**Redesigning a small binder around an arginine-centred site**

An arginine is the most distinctive residue of the site studied here: a positive charge with hydrophobic neighbours, on the surface of a dienelactone hydrolase domain-containing protein from Bacteria. Everything said below about structure or binding comes from computation; none of it has been measured in an experiment, and whether any of these designs binds in reality is unknown.

The target sequence is: MERDVPIVSGASAPSGTETFAVQWVNVVTPGEGTMLAAVARPSGAGPFPSVLLLHGSHGFAQEYVQLAQELAEGGLLAIAACWFQGGRGAGVRFITPIGCPEAPPMPEASSPEAMRTVDSLVQAARTLTGARPDRIGLFGHSRGGGAALTYSLQGGNVQAVVLNSTGYPTELSDLVSQAKAPMLMLHGTADSPDDGGSAATHVQMARDFEARLREGGKPVQAVYYEGGRHNSIFASLTQRHDEVQQILTFFHRYLHL
The starting minibinder is: MRKYFRRMELEEYKVEIDGDTYYIVFKFYYYYDDDGNNFVNIPIIIADEDDNILSIKPIVIFL

Co-folded model of the target and the binder:
């Protein structure tokens, strides 16, 4: 099926981010709103593998832009995108929000709407100056992890997927046979609804999904952080540091830096 | 002058006032610029127990 090609154009930096070492862009696909995104570029000539970062239900935030910058220091062309407007729910206190009022409303992570949105951002990432269009990874936190996972399981053309504090409802197990991209799972053992998680983000759901991937012979790596909570990537200096190293090592391996 | 992210730190304090729970969150964002100058930006976030944000107060310290 032929899809509309997204248009990527320059955007003004959001208030409080004017001097961040990123390029601000809008990604526009007809019928899908306008998605503000920050592009962090490695030094050097490229071309570079790319990583698309998908935020959780708490919304787009400086923390995702900072993660994009950390990945760019490691040689990845990183895009943190506001893939839906207006984060909600527990865990908002762990982020500094960035408003993106023209983005689409928050979808269910596995919905056709979410899959169209993620696909638009993936296609936009391929068009960025300096990008290797055949080497794209996904990073998703929480709801963004659900979207990244679903996109990959449904045959999305991405080469590596990182799932942070992601929900693994049992019906996803039916799609495991379709998994092709290697996956890195990053999860706190104390993930719960109390700090922005859900029943599906409980660590046992992650362990069960990992086991299903291994039983199916699918490439998976998992790191479980003892005592880690749903948003510990944004709240624990030690866990953040280790997660960044795990993410860089994983993407270097599978995106062929 | 562009700013490059170095690291972040977070301190959270749970406070009860007249039976209501609040969170006071200090985030420390460390940056450097093209000239090698270092900065810390400290947004102070106050939220209730349902994570309604009541206040965000930025503080910038040049190091």
């Amino acid at each position: 099926m032929e899809r509309d090609v997204p248009i990527v154009s320059g955007a003004s930096a959001p208030s409080g981010t004017e001097t961040f070492a990123v390029q601000w862009v809008n990604v526009v696909t007809p019928g899908e709103g306008t998605m503000l995104a920050a592009v962090a570029r490695p030094s050097g000539a490229g071309p570079f593998p790319s990583v698309l970062l998908l935020h959780g239900s708490h919304g787009f935030a400086q923390e995702y832009v900072q993660l994009a910058q950390e990945l760019a220091e490691g040689g990845l062309l990183a895009i943190a995108a506001c893939w839906f407007q207006g984060g909600r729910g527990a865990g908002v206190r762990f982020i500094t929000p960035i408003g993106c009022p023209e983005a689409p409303p928050m979808p269910e992570a596995s919905s056709p709407e979410a899959m169209r949105t993620v696909d638009s951002l993936v296609q936009a990432a391929r068009t960025l100056t300096g990008a290797r269009p055949d080497r794209i990874g996904l990073f998703g936190h929480s709801r963004g992890g659900g979207a990244a996972l679903t996109y990959s399981l449904q045959g999305g053309n991405v080469q590596a997927v990182v799932l942070n504090s992601t929900g693994y409802p049992t019906e996803l197990s039916d799609l495991v046979s379709q998994a092709k991209a290697p996956m890195l799972m990053l999860h706190g053992t104390a993930d719960s609804p109390d700090d922005g998680g859900s029943a599906a983000t409980h660590v046992q759901m992650a362990r069960d999904f990992e086991a299903r991937l291994r039983e199916g012979g699918k490439p998976v790596q998992a790191v479980y952080y003892e005592g880690g909570r749903h948003n510990s990537i944004f709240a624990s200096l030690t866990q953040r540091h280790d997660e960044v190293q795990q993410i860089l090592t994983f993407f270097h391996r599978y995106l062929h830096l | 002058m562009r700013k490059y992210f170095r690291r972040m730190e977070l301190e959270e304090y749970k406070v009860e006032i007249d039976g209501d729970t609040y969170y006071i969150v200090f985030k420390f964002y460390y940056y450097y610029d093209d000239d090698g100058n270092n900065f810390v930006n400290i947004p102070i976030i106050i939220a209730d127990e349902d994570d309604n944000i009541l206040s965000i107060k930025p503080i910038v310290i040049f190091l």

The arginine is the target's R93. In the starting model, the binder's E12 and D51 both form salt bridges with it, while Y23, V25 and I53 lie against it. Elsewhere, the binder's first two strands run along a target helix that includes E63, Q66 and E70, and approach a second helical stretch around F234 and A235. Each candidate below is compared with the parent, the best design so far.

The first candidate combines two changes, Y to E at position 23 and A to E at position 47. In the parent, Y23 on strand 2 rests against the target's R93, and A47 on strand 3 only grazes it. By the predictions, the pair appears to compromise binding severely, and the parent stands. The modelled complex has no reliable placement, so no new contacts can be read. Opposite charge alone evidently does not secure a place beside R93; losing the tyrosine's aromatic surface may matter, though the pair cannot be separated.

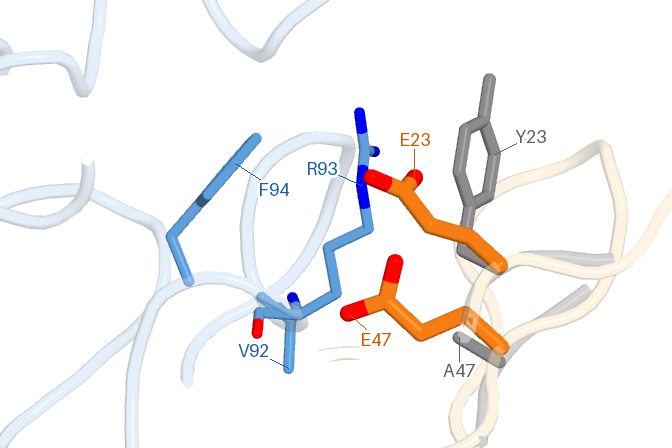
Y23E and A47E near the target's V92, R93 and F94, with the old side chains in gray, the new ones in orange and the target's residues in blue. Here and below, any dashes link polar atoms that lie close in one sampled model; the text counts only contacts that most of the models share.

The second candidate makes one change, F to P at position 5. F5, on strand 1, lies across the target's Q66, Q69 and E70. Set against the parent, the F5P variant is predicted to be a far weaker binder, and it is set aside. Its pose is too uncertain to give contacts. The likely loss is the broad aromatic face that covered the helix.

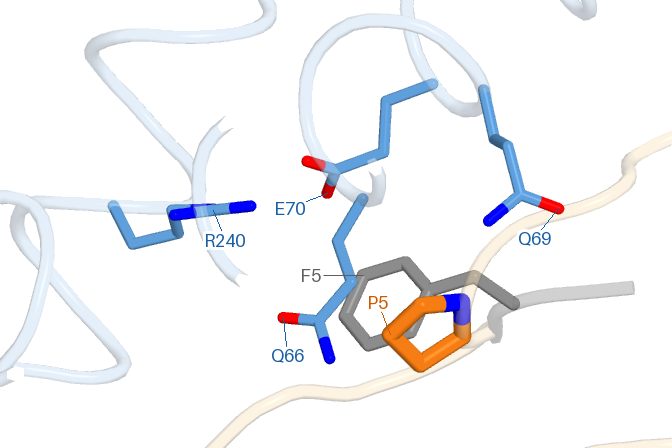
F5P laid onto the earlier pose, with the target's Q66, Q69, E70 and R240.

The third candidate carries R to D at position 2 and K to Y at position 27. R2, in a loop, touches the target's A21. K27, on strand 2, forms a salt bridge with E63, hydrogen-bonds to the backbone of F94 and lies against that phenylalanine. Adding both changes should make binding much weaker, and the parent is kept. No dependable new contacts emerge. Tyrosine cannot replace lysine's positive charge opposite E63, a plausible contributor, but the share due to position 2 is unknown.

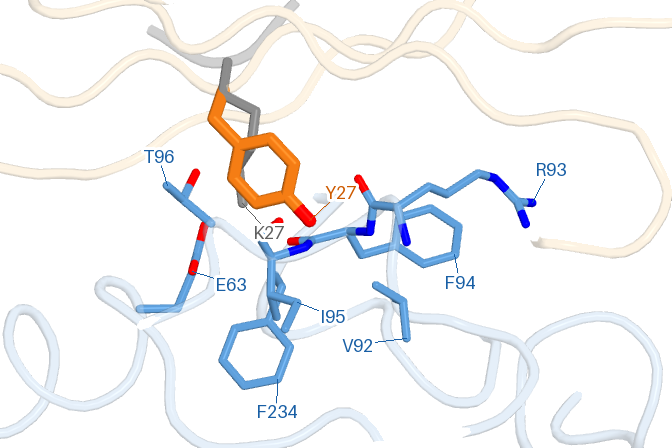
K27Y laid onto the earlier pose, with the target's E63, V92, R93, F94, I95, T96 and F234.

The fourth candidate is Y to R at position 29. Y29, in the middle of strand 2, hydrogen-bonds to the target's E63 and T96 and also lies against Q66. By the predictions, Y29R appears to compromise binding severely, so the parent is unchanged. The model does not settle on a trustworthy arrangement. Arginine could in principle attract E63, but it lacks the aromatic ring, which may be what this spot misses.

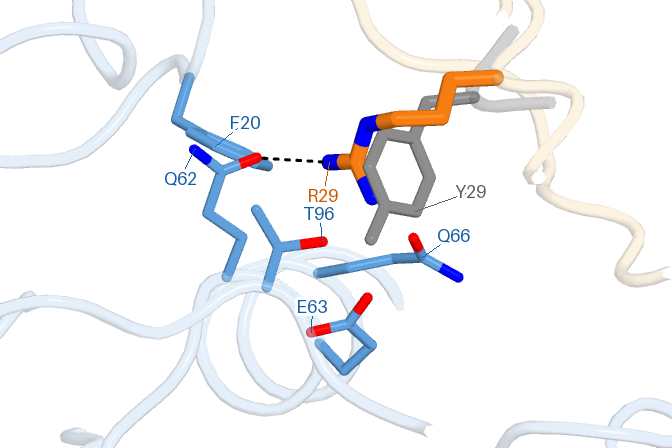
Y29R with the target's F20, Q62, E63, Q66 and T96.

The fifth candidate pairs Y to N at position 31 with D to I at position 51. Y31, on strand 2, covers the target's F20 and hydrogen-bonds to Q66. D51, in a loop, forms a salt bridge with R93, hydrogen-bonds to the backbone of G91 and touches A90. Set against the parent, the double variant is predicted to be a far weaker binder and is not carried forward. Its new contacts cannot be assigned. Isoleucine has no charge to offer R93, although the asparagine may also contribute.

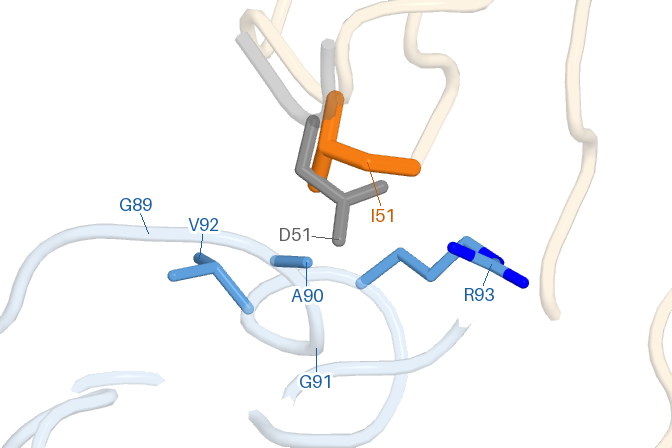
D51I laid onto the earlier pose, with the target's G89, A90, G91, V92 and R93.

The sixth candidate makes three changes: R to D at position 2, K to E at position 27 and I to N at position 53. R2 and K27 have the contacts already described; I53, in a loop, lies against the target's V92 and R93. Adding the three together should make binding much weaker, and the parent remains. The placement is again unclear. A glutamate at 27 would set like charges against each other at E63, a probable penalty, but the three effects cannot be divided.

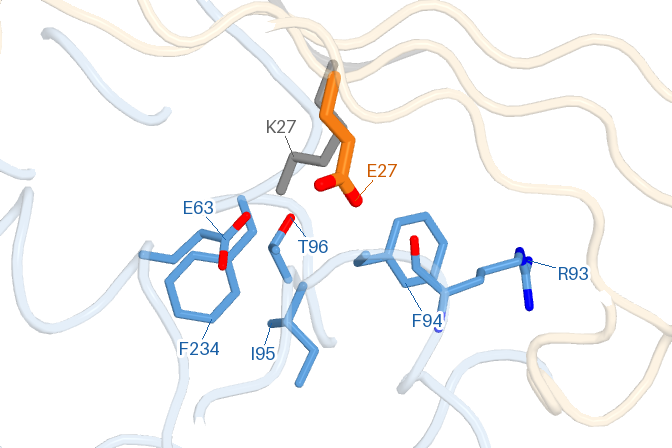
K27E laid onto the earlier pose, with the target's E63, R93, F94, I95, T96 and F234.

The seventh candidate returns to position 5 with F to L, replacing the ring that lies over the target's Q66, Q69 and E70. By the predictions, F5L appears to compromise binding severely, and the parent is retained. No contacts can be stated with confidence. Since leucine is still hydrophobic, greasiness alone seems insufficient; the aromatic ring itself may be needed.

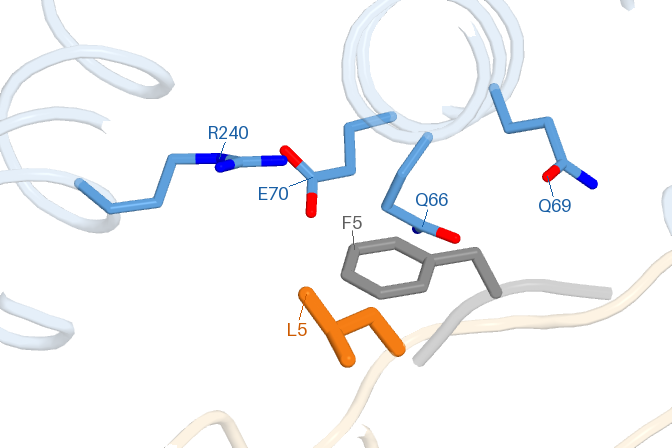
F5L with the target's Q66, Q69, E70 and R240.

The eighth candidate is Y to F at position 29, which keeps the ring and removes only the hydroxyl from the residue that hydrogen-bonds to the target's E63 and T96. Set against the parent, the Y29F variant is predicted to be a weaker binder, plainly but not drastically so, and it is not adopted. Its pose is not firm enough to interpret. Losing the hydroxyl's hydrogen bonds is the simplest explanation.

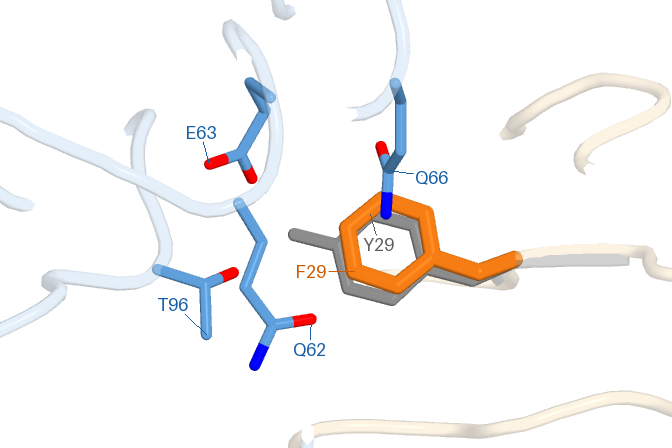
Y29F with the target's Q62, E63, Q66 and T96.

The ninth candidate joins A to N at position 47 and D to P at position 51. A47 only skims the target's R93, whereas D51 forms the salt bridge to it and the hydrogen bond to the backbone of G91. Adding this pair should make binding much weaker, and the parent stays. The new arrangement is unresolved. Proline, like isoleucine before it, brings no negative charge to R93, but here too a second change clouds the inference.

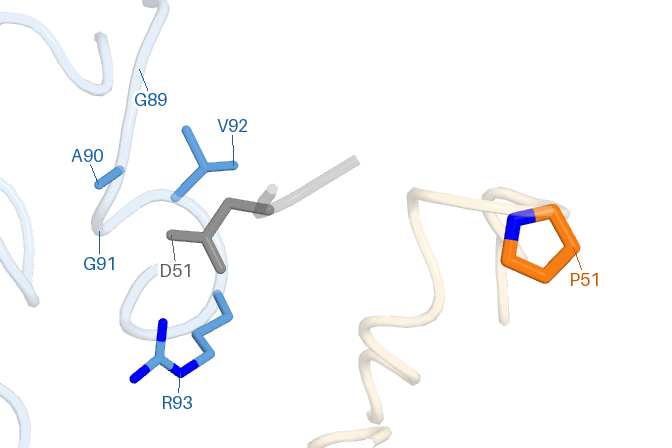
D51P laid onto the earlier pose, with the target's G89, A90, G91, V92 and R93.

The tenth candidate is L to Y at position 10. L10, on strand 1, lies against the target's A235. By the predictions, L10Y appears to boost binding plainly, and it becomes the new parent. Y10 keeps A235 and also reaches F94, while I53 loses its contact with R93. The larger aromatic side chain probably suits a neighbour that is itself aromatic.

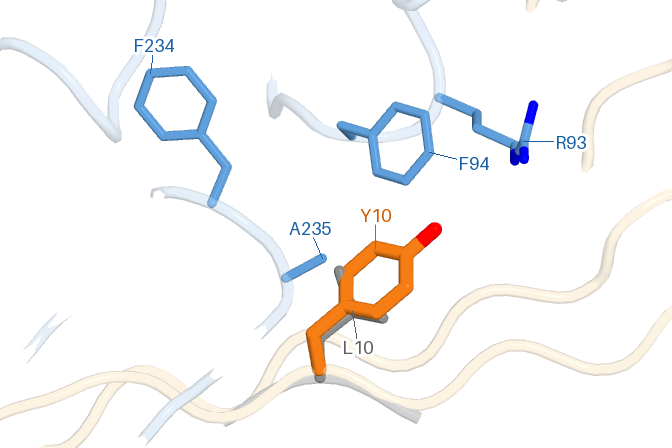
L10Y with the target's R93, F94, F234 and A235.

The eleventh candidate tries F to P at position 5 in this new parent, where F5 still covers the target's Q66, Q69 and E70. Set against the parent, the variant is predicted to be a far weaker binder, so F5 stays. The model again gives no settled contacts. The loss of aromatic surface remains the likeliest reason, and Y10 does not appear to compensate for it.

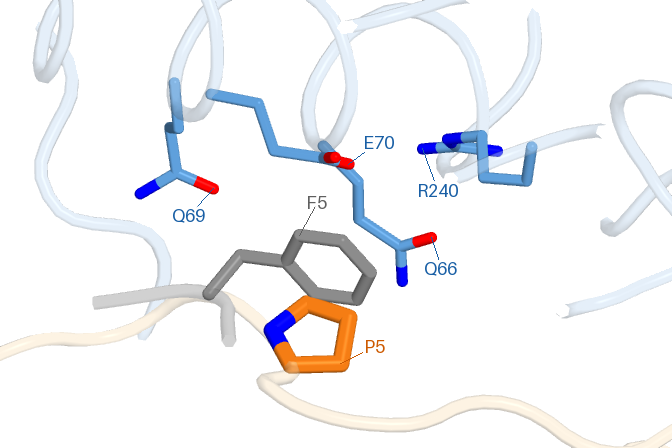
F5P with the target's Q66, Q69, E70 and R240.

The twelfth candidate is M to N at position 8. M8, on strand 1, touches the target's F234. Adding M8N should make binding plainly tighter, and the change is carried forward alongside Y10. N8 gives up F234, hydrogen-bonds to Q66 and lies against R240. Nearby, Y29 gains contact with Q62, I56 meets P97, and Y31 loses its hydrogen bond to Q66. A polar amide plausibly fits these polar neighbours better than methionine does.

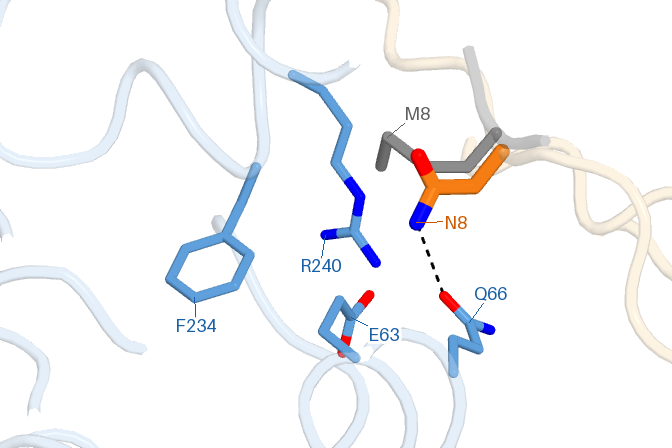
M8N with the target's E63, Q66, F234 and R240.

The thirteenth candidate pairs I to M at position 53 with I to L at position 56. I53, in its loop, lies against the target's V92; I56, on strand 4, lies against P97. By the predictions, the pair appears to boost binding plainly, and both changes join the parent. M53 touches both V92 and P97, while L56 is only marginally near T96 and P97. I45 now meets R93, and D51 meets V92. Methionine's added hydrophobic contact may help, but the pair is not separated.

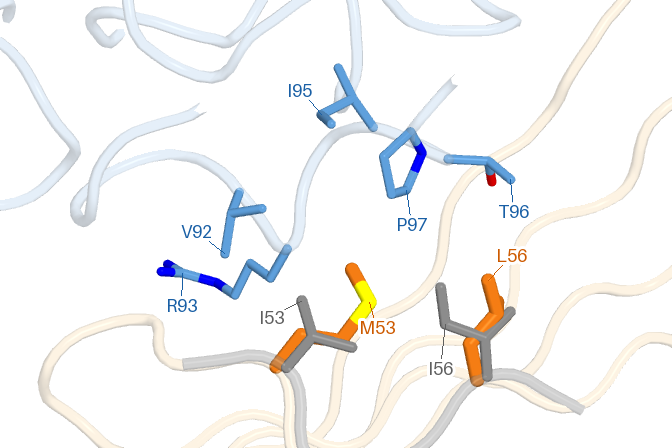
I53M and I56L with the target's V92, R93, I95, T96 and P97.

The fourteenth candidate is E to W at position 12. E12, on strand 1, forms a salt bridge with the target's R93 and lies against it. Set against the parent, the E12W variant is predicted to be a far weaker binder, and E12 is kept. No firm pose is available. Tryptophan is large and aromatic but cannot supply the negative charge that R93 probably favors here.

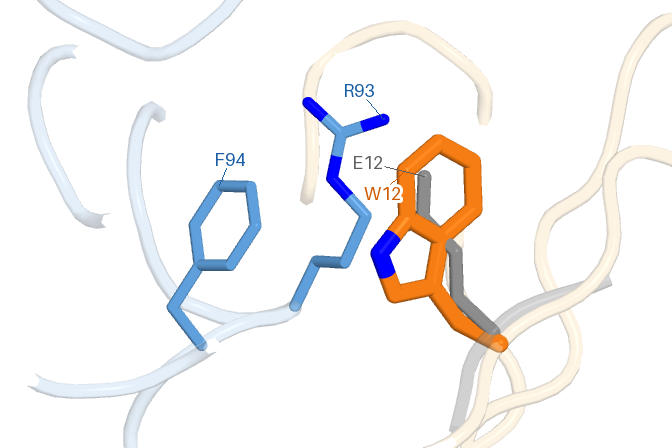
E12W with the target's R93 and F94.

The fifteenth candidate is R to E at position 7, on strand 1, where the arginine has no lasting contact with the target. Adding R7E should make binding much weaker, and the parent is unchanged. The variant's placement is uncertain as well. The change reverses a charge, but the contacts do not explain why that costs so much.

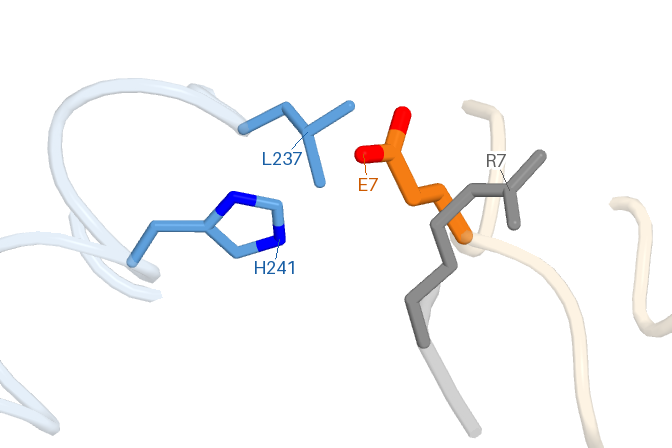
R7E with the target's L237 and H241.

The sixteenth candidate combines Y to S at position 10 with K to R at position 27. Y10 covers the target's F94 and A235; K27 bridges to E63, hydrogen-bonds to the backbone of F94 and I95, and lies against both. By the predictions, the pair appears to compromise binding severely and is dropped. S10 comes only slightly near A235. R27 keeps the salt bridge and hydrogen-bonds to the backbone of F94 and F234, but no longer lies against F94 or I95. D51 gains contact with G89. The lost hydrophobic and aromatic cover is a reasonable suspect, with the blame unassigned.

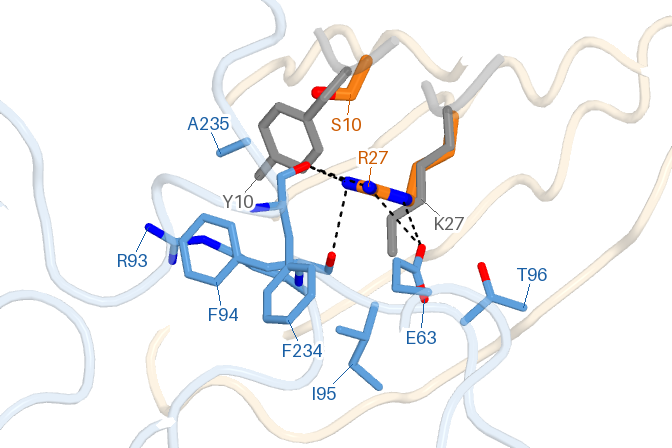
K27R and Y10S with the target's E63, R93, F94, I95, T96, F234 and A235.

The seventeenth candidate makes three changes: K to A at position 3, F to P at position 5 and I to V at position 45. K3, on strand 1, pairs backbone to backbone with the target's T19 and A21 and touches T19; F5 covers Q66, Q69 and E70; I45, on strand 3, lies against R93. Set against the parent, the triple variant is predicted to be a far weaker binder and goes no further. A3 keeps its contacts and adds a hydrogen bond from its backbone to Q69. P5 retains only Q69, and V45 has slight proximity to R93 and I95. N8 loses R240, while K27 and Y29 exchange some hydrogen bonds and Y31 regains one to Q66. The reduced cover at position 5 fits the earlier results, though three changes are mixed.

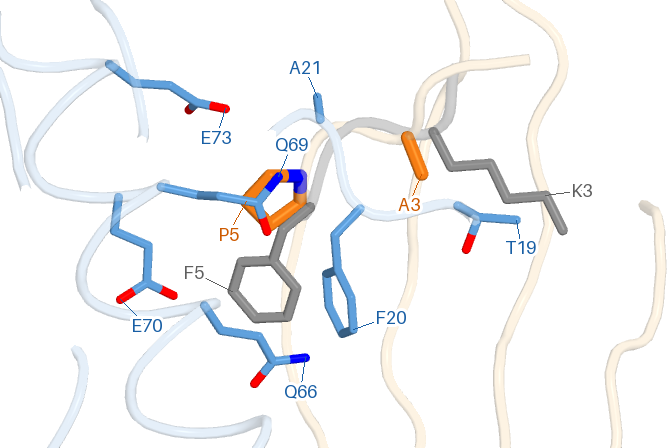
K3A and F5P with the target's T19, F20, A21, Q66, Q69, E70 and E73.

The eighteenth candidate brings K to A at position 3, P to K at position 58 and F to Y at position 62. K3 has the backbone pairing just described; P58 and F62, both on strand 4, have no steady contact with the target. Adding the three should make binding plainly tighter, and all are accepted. A3 preserves the pairing with T19 and A21, K58 only skirts G16 and Q62, and Y62 still touches nothing on the target. D51 loses V92. These contacts do not explain the gain, and no single change can claim it.

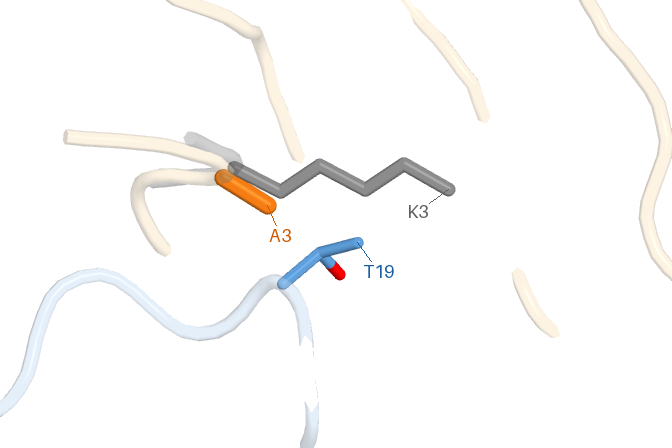
K3A with the target's T19.

This last candidate is the overall best, predicted to bind far more strongly than the starting design. It carries K3A, M8N, L10Y, I53M, I56L, P58K and F62Y.

The final sequence is: MRAYFRRNEYEEYKVEIDGDTYYIVFKFYYYYDDDGNNFVNIPIIIADEDDNMLSLKKIVIYL

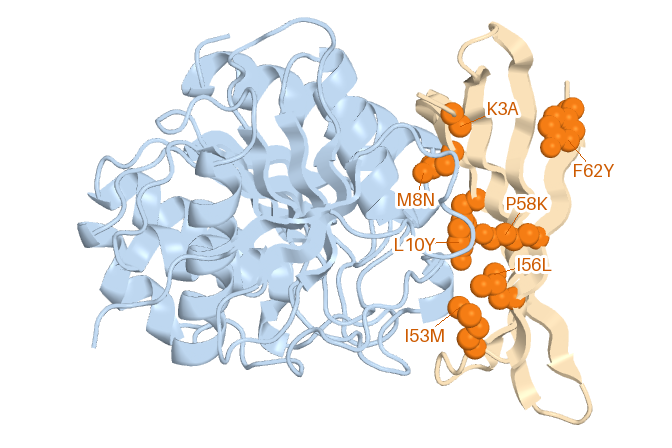
The whole final complex, with the target in pale blue, the binder in pale orange and the side chains that differ from the start as orange spheres.

Taken together, the predictions favor a binder that meets this target with aromatic cover and well-placed charge. Position 5 needs phenylalanine over Q66, Q69 and E70; leucine and proline both fare far worse there. Position 29 needs tyrosine, with its ring and its hydroxyl, beside E63 and T96. Position 10 favors tyrosine against F94 and A235, and position 8 favors asparagine near Q66 and R240. R93 calls for an acid at position 12, and probably at 51, where both replacements came with other changes. Lysine at 27 seems well suited to E63 and F94, but every change there also had company. Methionine at 53 is promising beside V92 and P97, with the same reservation. At position 3, alanine is tolerated in the best design, since its backbone holds the pairing. What to avoid, on these predictions, is trimming the aromatic residues at 5 and 29, removing the acid at 12, or reversing the charge at 7, even though that last residue shows no steady contact to explain its importance.